Target: type II toxin-antitoxin system RelE/ParE family toxin from Flavobacteriaceae.

Target sequence (residues cited without a prefix): MVRTIRWTSRADRIFTEILEFYYRSTKSKSYSRKLNREIDEVLELIKIYPFLGMPSDVAYTRVFVSGHFKIFYEVKPDEIVVQLVWDTRQDPEKFPLT

Starting antibody Fv (H: heavy, L: light, each numbered sequentially): VH: EVQLVESGGGLIQPGGSLRLSCAASGFTDNSGKMSWVRQAPGKGLEWVSVIDGDGDTDYADSVKGRFTISRDNSKNTLYLQMSSLRAEDTAVYYCARSEAAVMAYWGQGTMVTVSS VL: DIQMTQSPFTLSASVGDRVTITCRASQSISNLLNWYQQKPGKAPKLLIYAINGLQSGVPSRFSGSESGTDFTLTISSLQPEDFATYYCQQKYLFRYTFGQGTKVEIK

In silico complex, binder last:
Amino acid sequence: MVRTIRWTSRADRIFTEILEFYYRSTKSKSYSRKLNREIDEVLELIKIYPFLGMPSDVAYTRVFVSGHFKIFYEVKPDEIVVQLVWDTRQDPEKFPLT
Amino acid sequence: EVQLVESGGGLIQPGGSLRLSCAASGFTDNSGKMSWVRQAPGKGLEWVSVIDGDGDTDYADSVKGRFTISRDNSKNTLYLQMSSLRAEDTAVYYCARSEAAVMAYWGQGTMVTVSS
Amino acid sequence: DIQMTQSPFTLSASVGDRVTITCRASQSISNLLNWYQQKPGKAPKLLIYAINGLQSGVPSRFSGSESGTDFTLTISSLQPEDFATYYCQQKYLFRYTFGQGTKVEIK
Repeated sequence: MVRTIRWTSRADRIFTEILEFYYRSTKSKSYSRKLNREIDEVLELIKIYPFLGMPSDVAYTRVFVSGHFKIFYEVKPDEIVVQLVWDTRQDPEKFPLT
Repeated sequence: EVQLVESGGGLIQPGGSLRLSCAASGFTDNSGKMSWVRQAPGKGLEWVSVIDGDGDTDYADSVKGRFTISRDNSKNTLYLQMSSLRAEDTAVYYCARSEAAVMAYWGQGTMVTVSS
Repeated sequence: DIQMTQSPFTLSASVGDRVTITCRASQSISNLLNWYQQKPGKAPKLLIYAINGLQSGVPSRFSGSESGTDFTLTISSLQPEDFATYYCQQKYLFRYTFGQGTKVEIK
């Protein structure tokens, strides 16, 4: 069965902030649209092959790397839960998952 | 049932222009990225350009400013307008269509020869 | 800018051999590393996506792996139809980079 994608409220909010940051920084929607498309494409692969990401230090959470971003997700029977899209250029001490 | 067919290749002099076409059939929507990838005789694959379903594009540095990718979704056709052609542009040009993050479908290519 | 260095450039092997092809990225920035097979006079064909995902219809003797910035395609027991050129490709956003290719020839 094909799983659906669900974003936690925190993951959705943080990813939206990333997109808004790049929109403001570049004064264009182009990079943000390309980034959003990239994340969507990765999540479509993960729906088909849930274990492509590696296990992470966060319990029940796998990680897939796309450029400067790490996608943290959990595999459930009916869904892929996106826990975080992390920009690896940020201060590692601000990493929000425990 | 899924097919990509390139056309428009041929012999052209340096500095000339040429337009390639790629007819796509058997796809259920127009959201997938489409790319041009070229291969010089006896050489490896080189990505040339990409366009997504919304018309956002990117180009290899070697062709930027000389080549323009476009698509006509009503005709399911991809185009590559090439100008200021150089001998180094001599290659088989492949059309490719992506599924997710991978070039899953390829045409058989059309040959472009740039020679005096 | 990411550079993909593929080795060996040419490889001679016999049917039944284990074949290993390596692709090294100048930096490891994406798990979107794919492998393509191309036979003479034919278009490339997707073999492996995202390091180790086997495309539908591809025999299980093909596998992919990574260690650091090194990505490896392995054919566990070479068959006559496997004599071809193999390309790695890394994708990030709208940018694609192919390796130089590895030609696998009959010994």

All structures and binding effects here are computed predictions, not experimental measurements.

## Mutant 1

H:D56Y+L:N31L+L:K91Y+L:Y92N changes four contact residues. H:D56 forms a salt bridge with R33, and L:K91 with E38 and E41. L:N31 hydrogen-bonds to the V65 backbone, and L:Y92 rests on S66 and G67.

Upon mutation, the complex is predicted to form far less readily, so the starting design remains the parent sequence. No reliable pose emerges. Removing two charged partners of the target helix is a plausible cause.

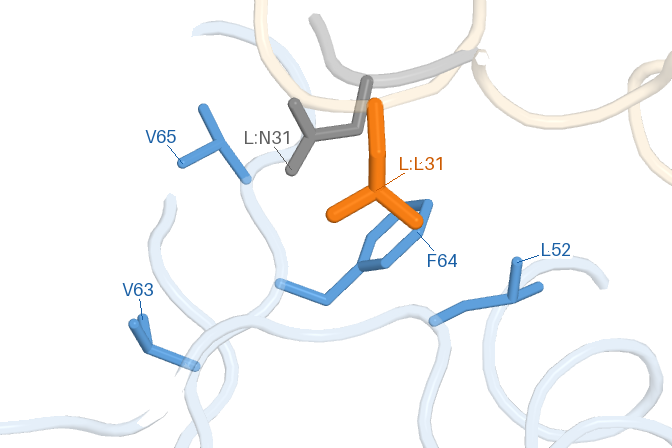
L:N31L overlaid on the parent pose, with the old side chain gray, the new one orange, and target L52, V63, F64 and V65 blue. Dashes in these pictures mark polar contacts in a single prediction; only those that persist from model to model count as bonds in the text.

## Mutant 2

H:D54G+H:A100T+L:I29K+L:A50L alters, respectively, a salt bridge to R37, packing against L45, a backbone hydrogen bond to G67, and packing against L52 and F64.

The mutations render the binder less potent in the model and are dropped. H:T100 and L:K29 keep the old contacts, while L:L50 meets L45, Y49 and L52 but leaves F64. H:G54 loses R37, although H:D56 picks it up. The missing acid or the shifted packing may be responsible.

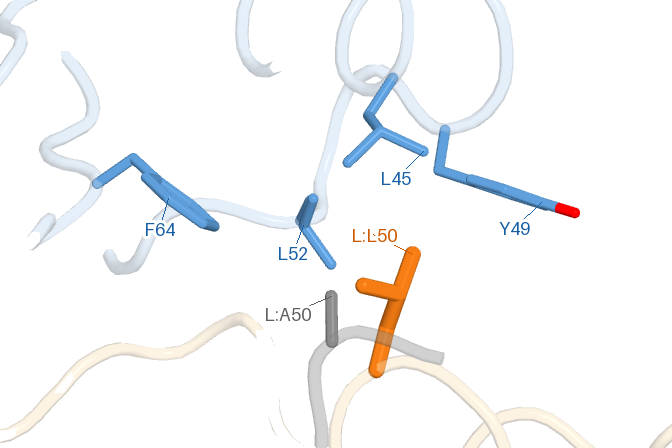
L:A50L with target L45, Y49, L52 and F64.

## Mutant 3

In H:S31D+H:A104V+L:L93G+L:F94Y, the main contacts at stake belong to CDR-L3: L:L93 lies against Y31, L35 and E38, and L:F94 against K34. H:S31 grazes R37, and H:A104 has no stable contact.

The prediction is a roughly neutral change, and the parent sequence stays. L:G93 gives up most of the leucine's packing, but H:D31 makes a backbone hydrogen bond to R37, L:Y94 adds E38, and H:K33 pairs with E38. Gains and losses may cancel.

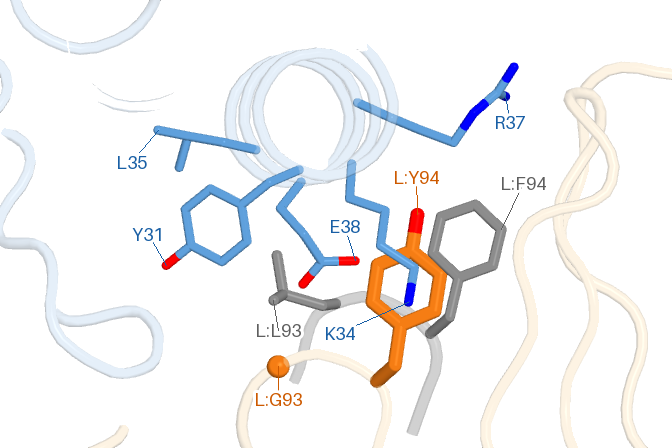
L:L93G+L:F94Y with target Y31, K34, L35 and E38.

## Mutant 4

L:S30E+L:Y92R puts charges where L:S30 brushes V65 through G67 and L:Y92 covers S66 and G67.

The predicted consequence is weakened binding, and neither mutation is kept. L:E30 hydrogen-bonds to the G67 backbone, but L:R92 hardly reaches G67, and L:I29, L:N31 and L:L93 each lose a hydrogen bond. An aromatic ring probably fits this stretch of backbone better than a flexible, charged chain.

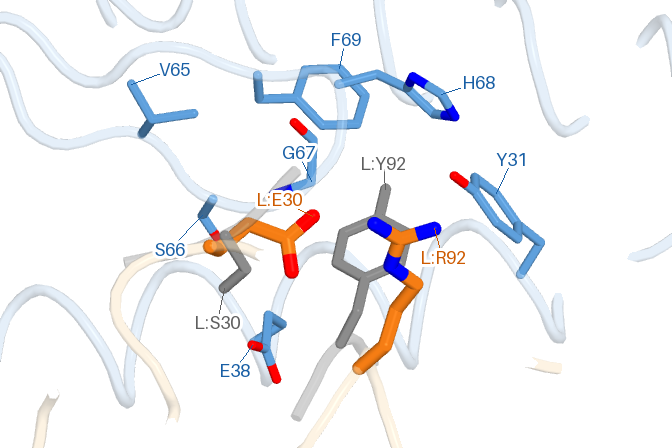
L:S30E+L:Y92R with target V65, S66 and G67.

## Mutant 5

H:A101H+L:A50F enlarges two alanines. H:A101 lightly touches E41 and L45, and L:A50 sits against L52 and F64.

Built from the parent sequence, this mutant is predicted to be much the weaker binder and is discarded. It has no dependable pose, but the rings may need more room than these sites offer.

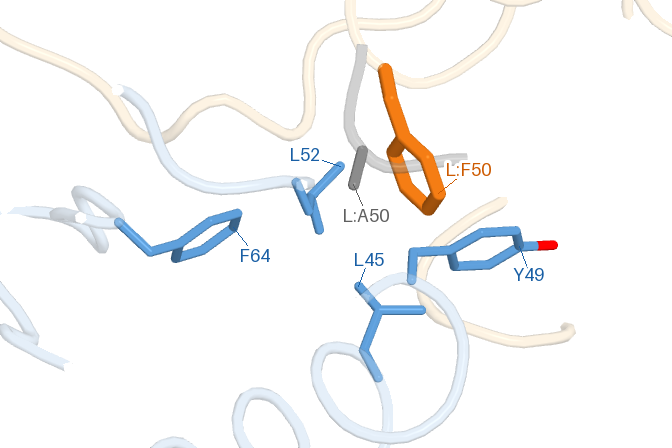
L:A50F with target L45, Y49, L52 and F64.

## Mutant 6

H:D56W+H:D58W replaces two CDR-H2 aspartates, the first paired with R33 and the second just reaching K34.

Predicted affinity is far lower than for the parent sequence, which stays. The model cannot place the mutant with confidence. Bulky, neutral tryptophans likely make poor substitutes for acids beside this basic patch.

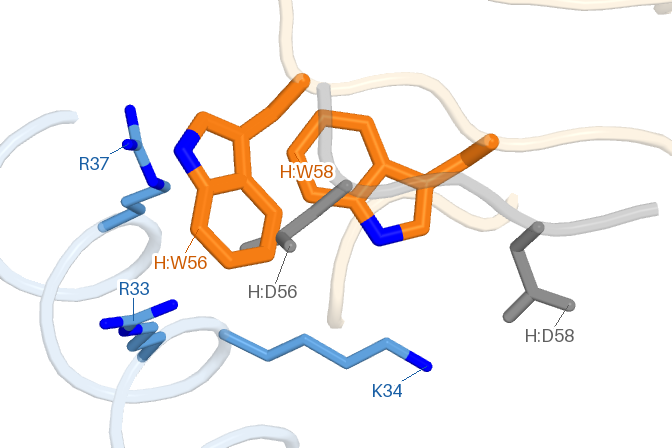
H:D56W+H:D58W with target R33, K34 and R37.

## Mutant 7

L:S30M+L:N31Y changes CDR-L1, where L:S30 skims V65 through G67 and L:N31 lies along F64 and V65, hydrogen-bonding to the V65 backbone.

With these mutations, the complex is expected to form far less readily, and both are dropped. The binding mode is uncertain. Larger side chains may keep the loop too far from the target strand for backbone pairing.

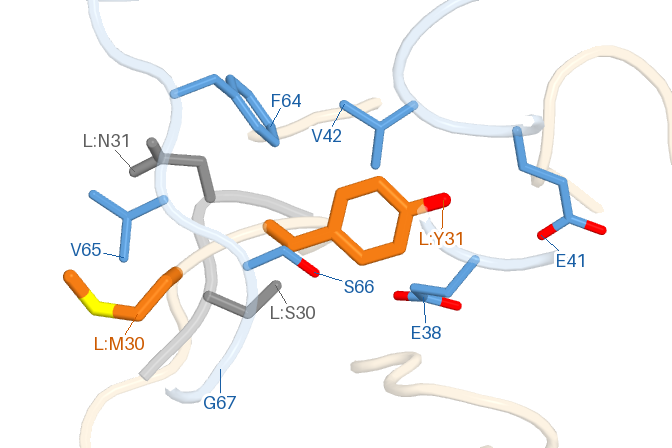
L:S30M+L:N31Y with target F64, V65, S66 and G67.

## Mutant 8

H:A101R+L:S30Y replaces two small residues in marginal contact, H:A101 with E41 and L45, and L:S30 with V65 through G67.

The pair renders the binder far less potent in the prediction and is not kept. No trustworthy pose results. Arginine could in principle pair with E41, but crowding at either site may outweigh that attraction.

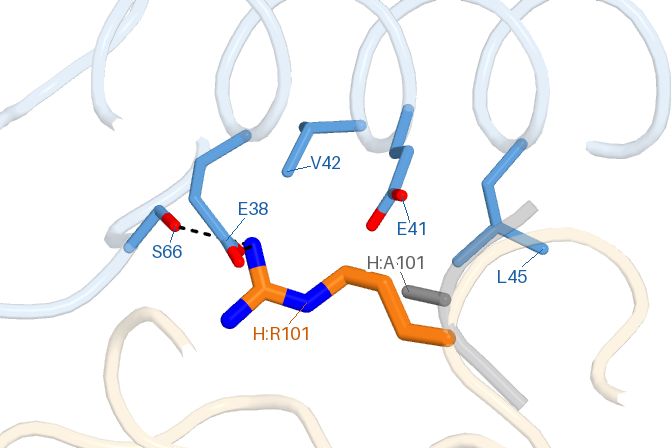
H:A101R with target E38, E41, V42 and L45.

## Mutant 9

L:A50L+L:Y92H changes the alanine against L52 and F64 and the tyrosine over S66 and G67.

The model marks this as probably a much worse binder, and the parent sequence stays. Without a settled pose, the cause is unclear. As in mutants 2 and 5, however, a larger residue at L:50 accompanies a loss.

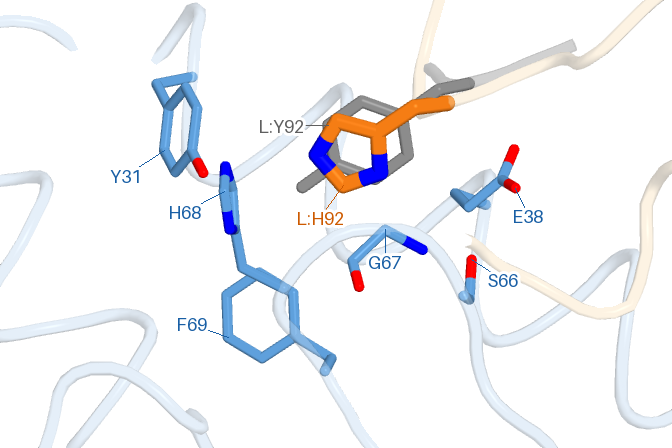
L:Y92H with target S66, G67, H68 and F69.

## Mutant 10

L:N52Y+L:Y92W enlarges L:N52, which grazes target L52, and L:Y92, which rests on S66 and G67.

The computed consequence is strengthened binding, and this mutant becomes the parent sequence. L:W92 keeps S66 and G67 and extends to E38 and F69, while L:Y52 only brushes M54. The broad indole ring plausibly buries more surface, though neither mutation is tested alone.

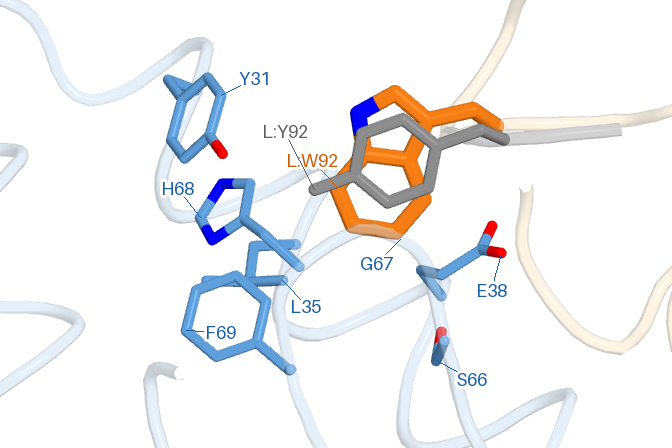
L:Y92W with target E38, S66, G67 and F69.

## Mutant 11

H:D52F+L:N31T replaces an aspartate that now pairs with R37 and the asparagine that holds F64 and V65.

Made from the new parent sequence, the mutant is the weaker predicted binder and is set aside. L:T31 keeps the strand contacts and adds a hydrogen bond to the S66 backbone. H:F52 touches R37 without a salt bridge, and H:T57 loses its bond to K34. The lost charge seems the likelier cause.

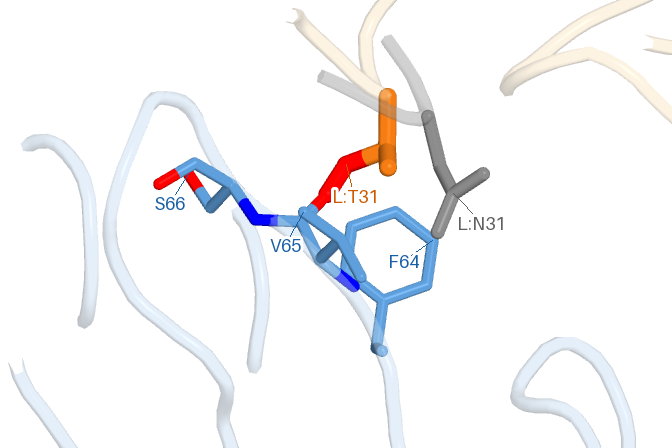
L:N31T with target F64, V65 and S66.

## Mutant 12

H:D52V+H:A101L+L:S30E+L:N31F affects, in order, a salt bridge to R37, packing against E41, packing against S66, and the hold on F64 and V65.

Modelled affinity is far below that of the parent sequence, which stays. No convincing pose is found. The mutant repeats two suspected liabilities: removing a CDR-H2 acid and enlarging compact interface residues.

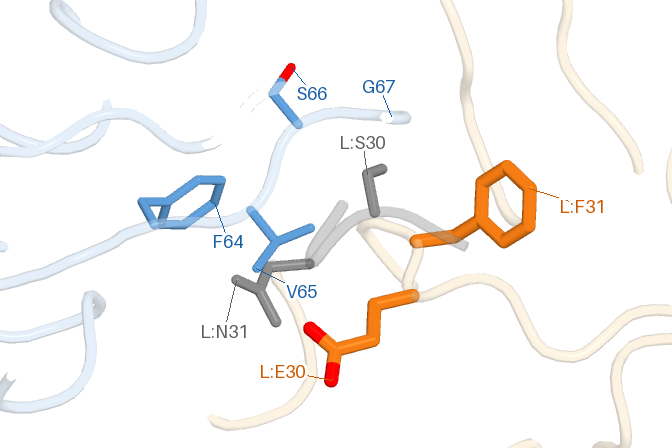
L:S30E+L:N31F overlaid on the parent pose, with target F64, V65, S66 and G67.

## Mutant 13

H:S31D+H:S98D+L:L93F+L:F94Y changes two serines with no stable contact, the leucine against Y31, L35 and E38, and the phenylalanine against K34 and R37.

Upon mutation, the complex is predicted to form more readily, and all four changes enter the parent sequence. H:D31 gains a salt bridge and a backbone hydrogen bond to R37. L:F93 spans Y31, K34, L35 and E38, and L:Y94 keeps K34. These contacts apparently outweigh placing H:D98 near the like-charged E41 and losing the bridge from L:K91 to E41. Mutant 3 shares H:S31D and L:F94Y without a net gain, which hints at a role for L:F93, but the two also differ elsewhere.

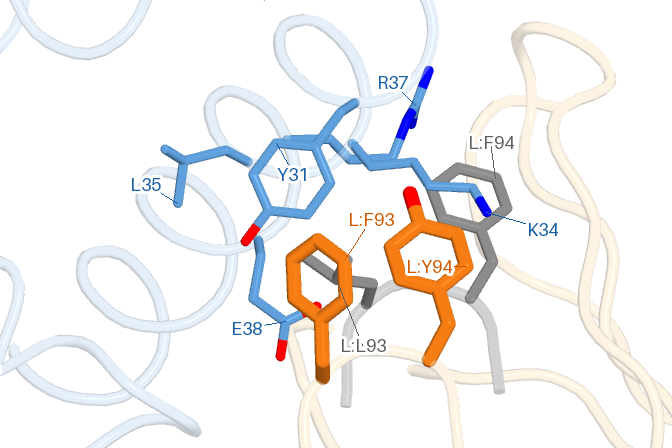
L:L93F+L:F94Y with target Y31, K34, L35 and E38.

## Mutant 14

In H:D56E+L:S30D+L:L32I+L:F93Y, the old H:D56 engages S30, R33 and K34, L:S30 skims V65 through G67, L:L32 touches F64, and L:F93 covers the helix around L35.

The set renders the binder far less potent by prediction and is dropped. H:E56 and L:I32 keep their partners. L:Y93 hydrogen-bonds to Y31 and shifts to G67 and H68, L:D30 sits near E38, and H:D31 loses R37. Repulsion from E38 and lost helix packing may both contribute.

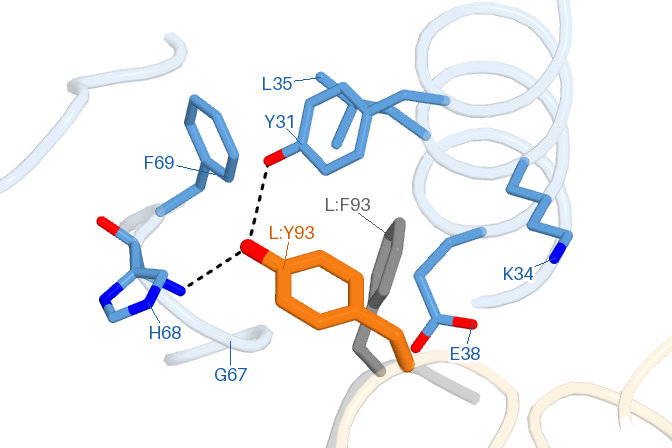
L:F93Y with target Y31, L35, G67 and H68.

## Mutant 15

L:Y52F+L:G53P+L:F93Y+L:Y94N alters two loops. L:Y52 rests on M54, and L:G53 grazes target Y49 and L52. L:F93 covers Y31, K34, L35 and E38, and L:Y94 lies on K34.

This is probably a far worse binder according to the model, so the parent sequence stays. L:P53 meets L52, but L:F52 loosens from M54, L:N94 loses contact, and H:D31 releases R37. L:Y93 again bonds to Y31 and leaves K34. Uncovering K34 may explain part of the loss.

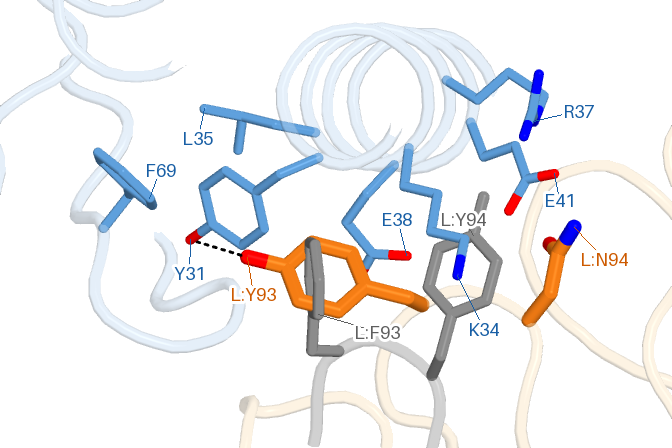
L:F93Y+L:Y94N with target Y31, K34, L35 and E38.

## Mutant 16

L:F93M+L:Y94W replaces both rings on K34, the first of which also covers Y31, L35 and E38.

The expected consequence is weakened binding, and the pair is not kept. L:M93 no longer reaches E38, while L:W94 touches K34 and R37 and hydrogen-bonds to the K34 backbone. The salt bridges from H:D31 to R37 and H:K33 to E38 break as others form, so the contacts give no clear explanation.

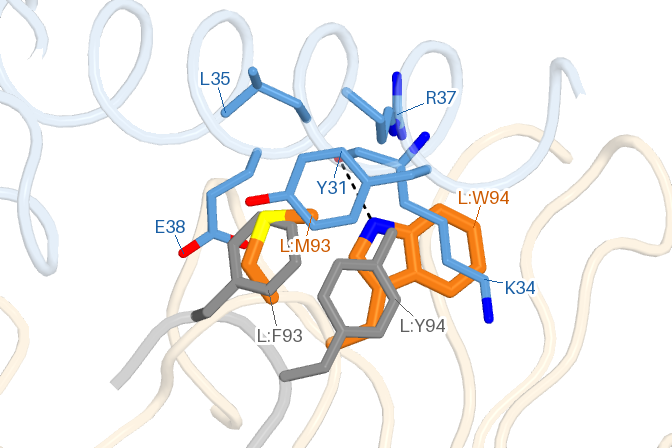
L:F93M+L:Y94W with target Y31, K34, R37 and E38.

## Mutant 17

H:D52S+H:D54N neutralizes two aspartates that both form salt bridges with R37.

Derived from the parent sequence, this mutant is computed to be by far the weaker binder and is discarded. H:S52 still touches R37, while H:N54 only grazes R33 and R37. Both replacements are small and polar, which suggests that the charge itself matters.

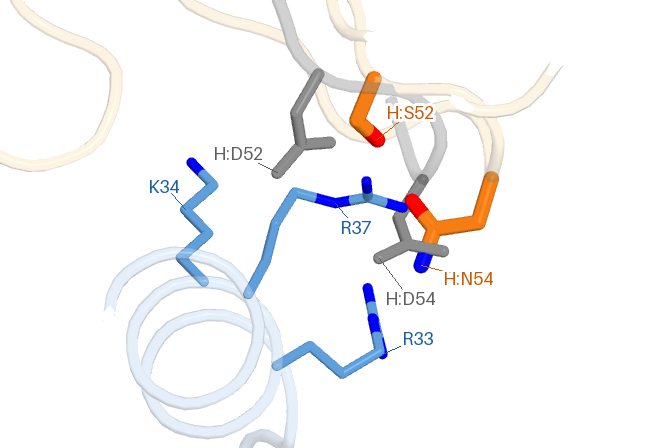
H:D52S+H:D54N with target R33, K34 and R37.

## Final design

The best design is mutant 13, which carries H:S31D+H:S98D+L:N52Y+L:Y92W+L:L93F+L:F94Y. It is predicted to bind far better than the start, with a confidently modelled interface.

Final sequence: VH: EVQLVESGGGLIQPGGSLRLSCAASGFTDNDGKMSWVRQAPGKGLEWVSVIDGDGDTDYADSVKGRFTISRDNSKNTLYLQMSSLRAEDTAVYYCARDEAAVMAYWGQGTMVTVSS VL: DIQMTQSPFTLSASVGDRVTITCRASQSISNLLNWYQQKPGKAPKLLIYAIYGLQSGVPSRFSGSESGTDFTLTISSLQPEDFATYYCQQKWFYRYTFGQGTKVEIK

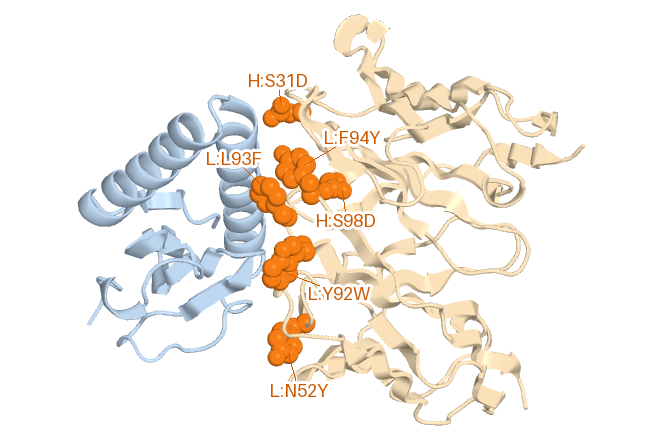
The final complex, with the target pale blue, the binder pale orange, and side chains that differ from the start as orange spheres.

## What the target wants

The predictions favor matching the charges along the target helix. Aspartates at H:31, H:52 and H:54 surround R37, H:D56 pairs with R33, and H:K33 and L:K91 meet the acidic patch of E38 and E41.

In CDR-L3 they favor aromatic rings: L:W92 on the G67 loop, L:F93 across the helix, and L:Y94 on K34. Compact residues are preferred at L:30 and L:31 beside the V65 strand, L:50 against L52 and F64, and H:101 against E41 and V42.

The changes to avoid appear to be neutralizing CDR-H2, enlarging those compact residues, and placing tyrosine at L:93. Every mutant combines mutations, so each preference is an inference, and H:D98 and L:Y52 may simply be passengers.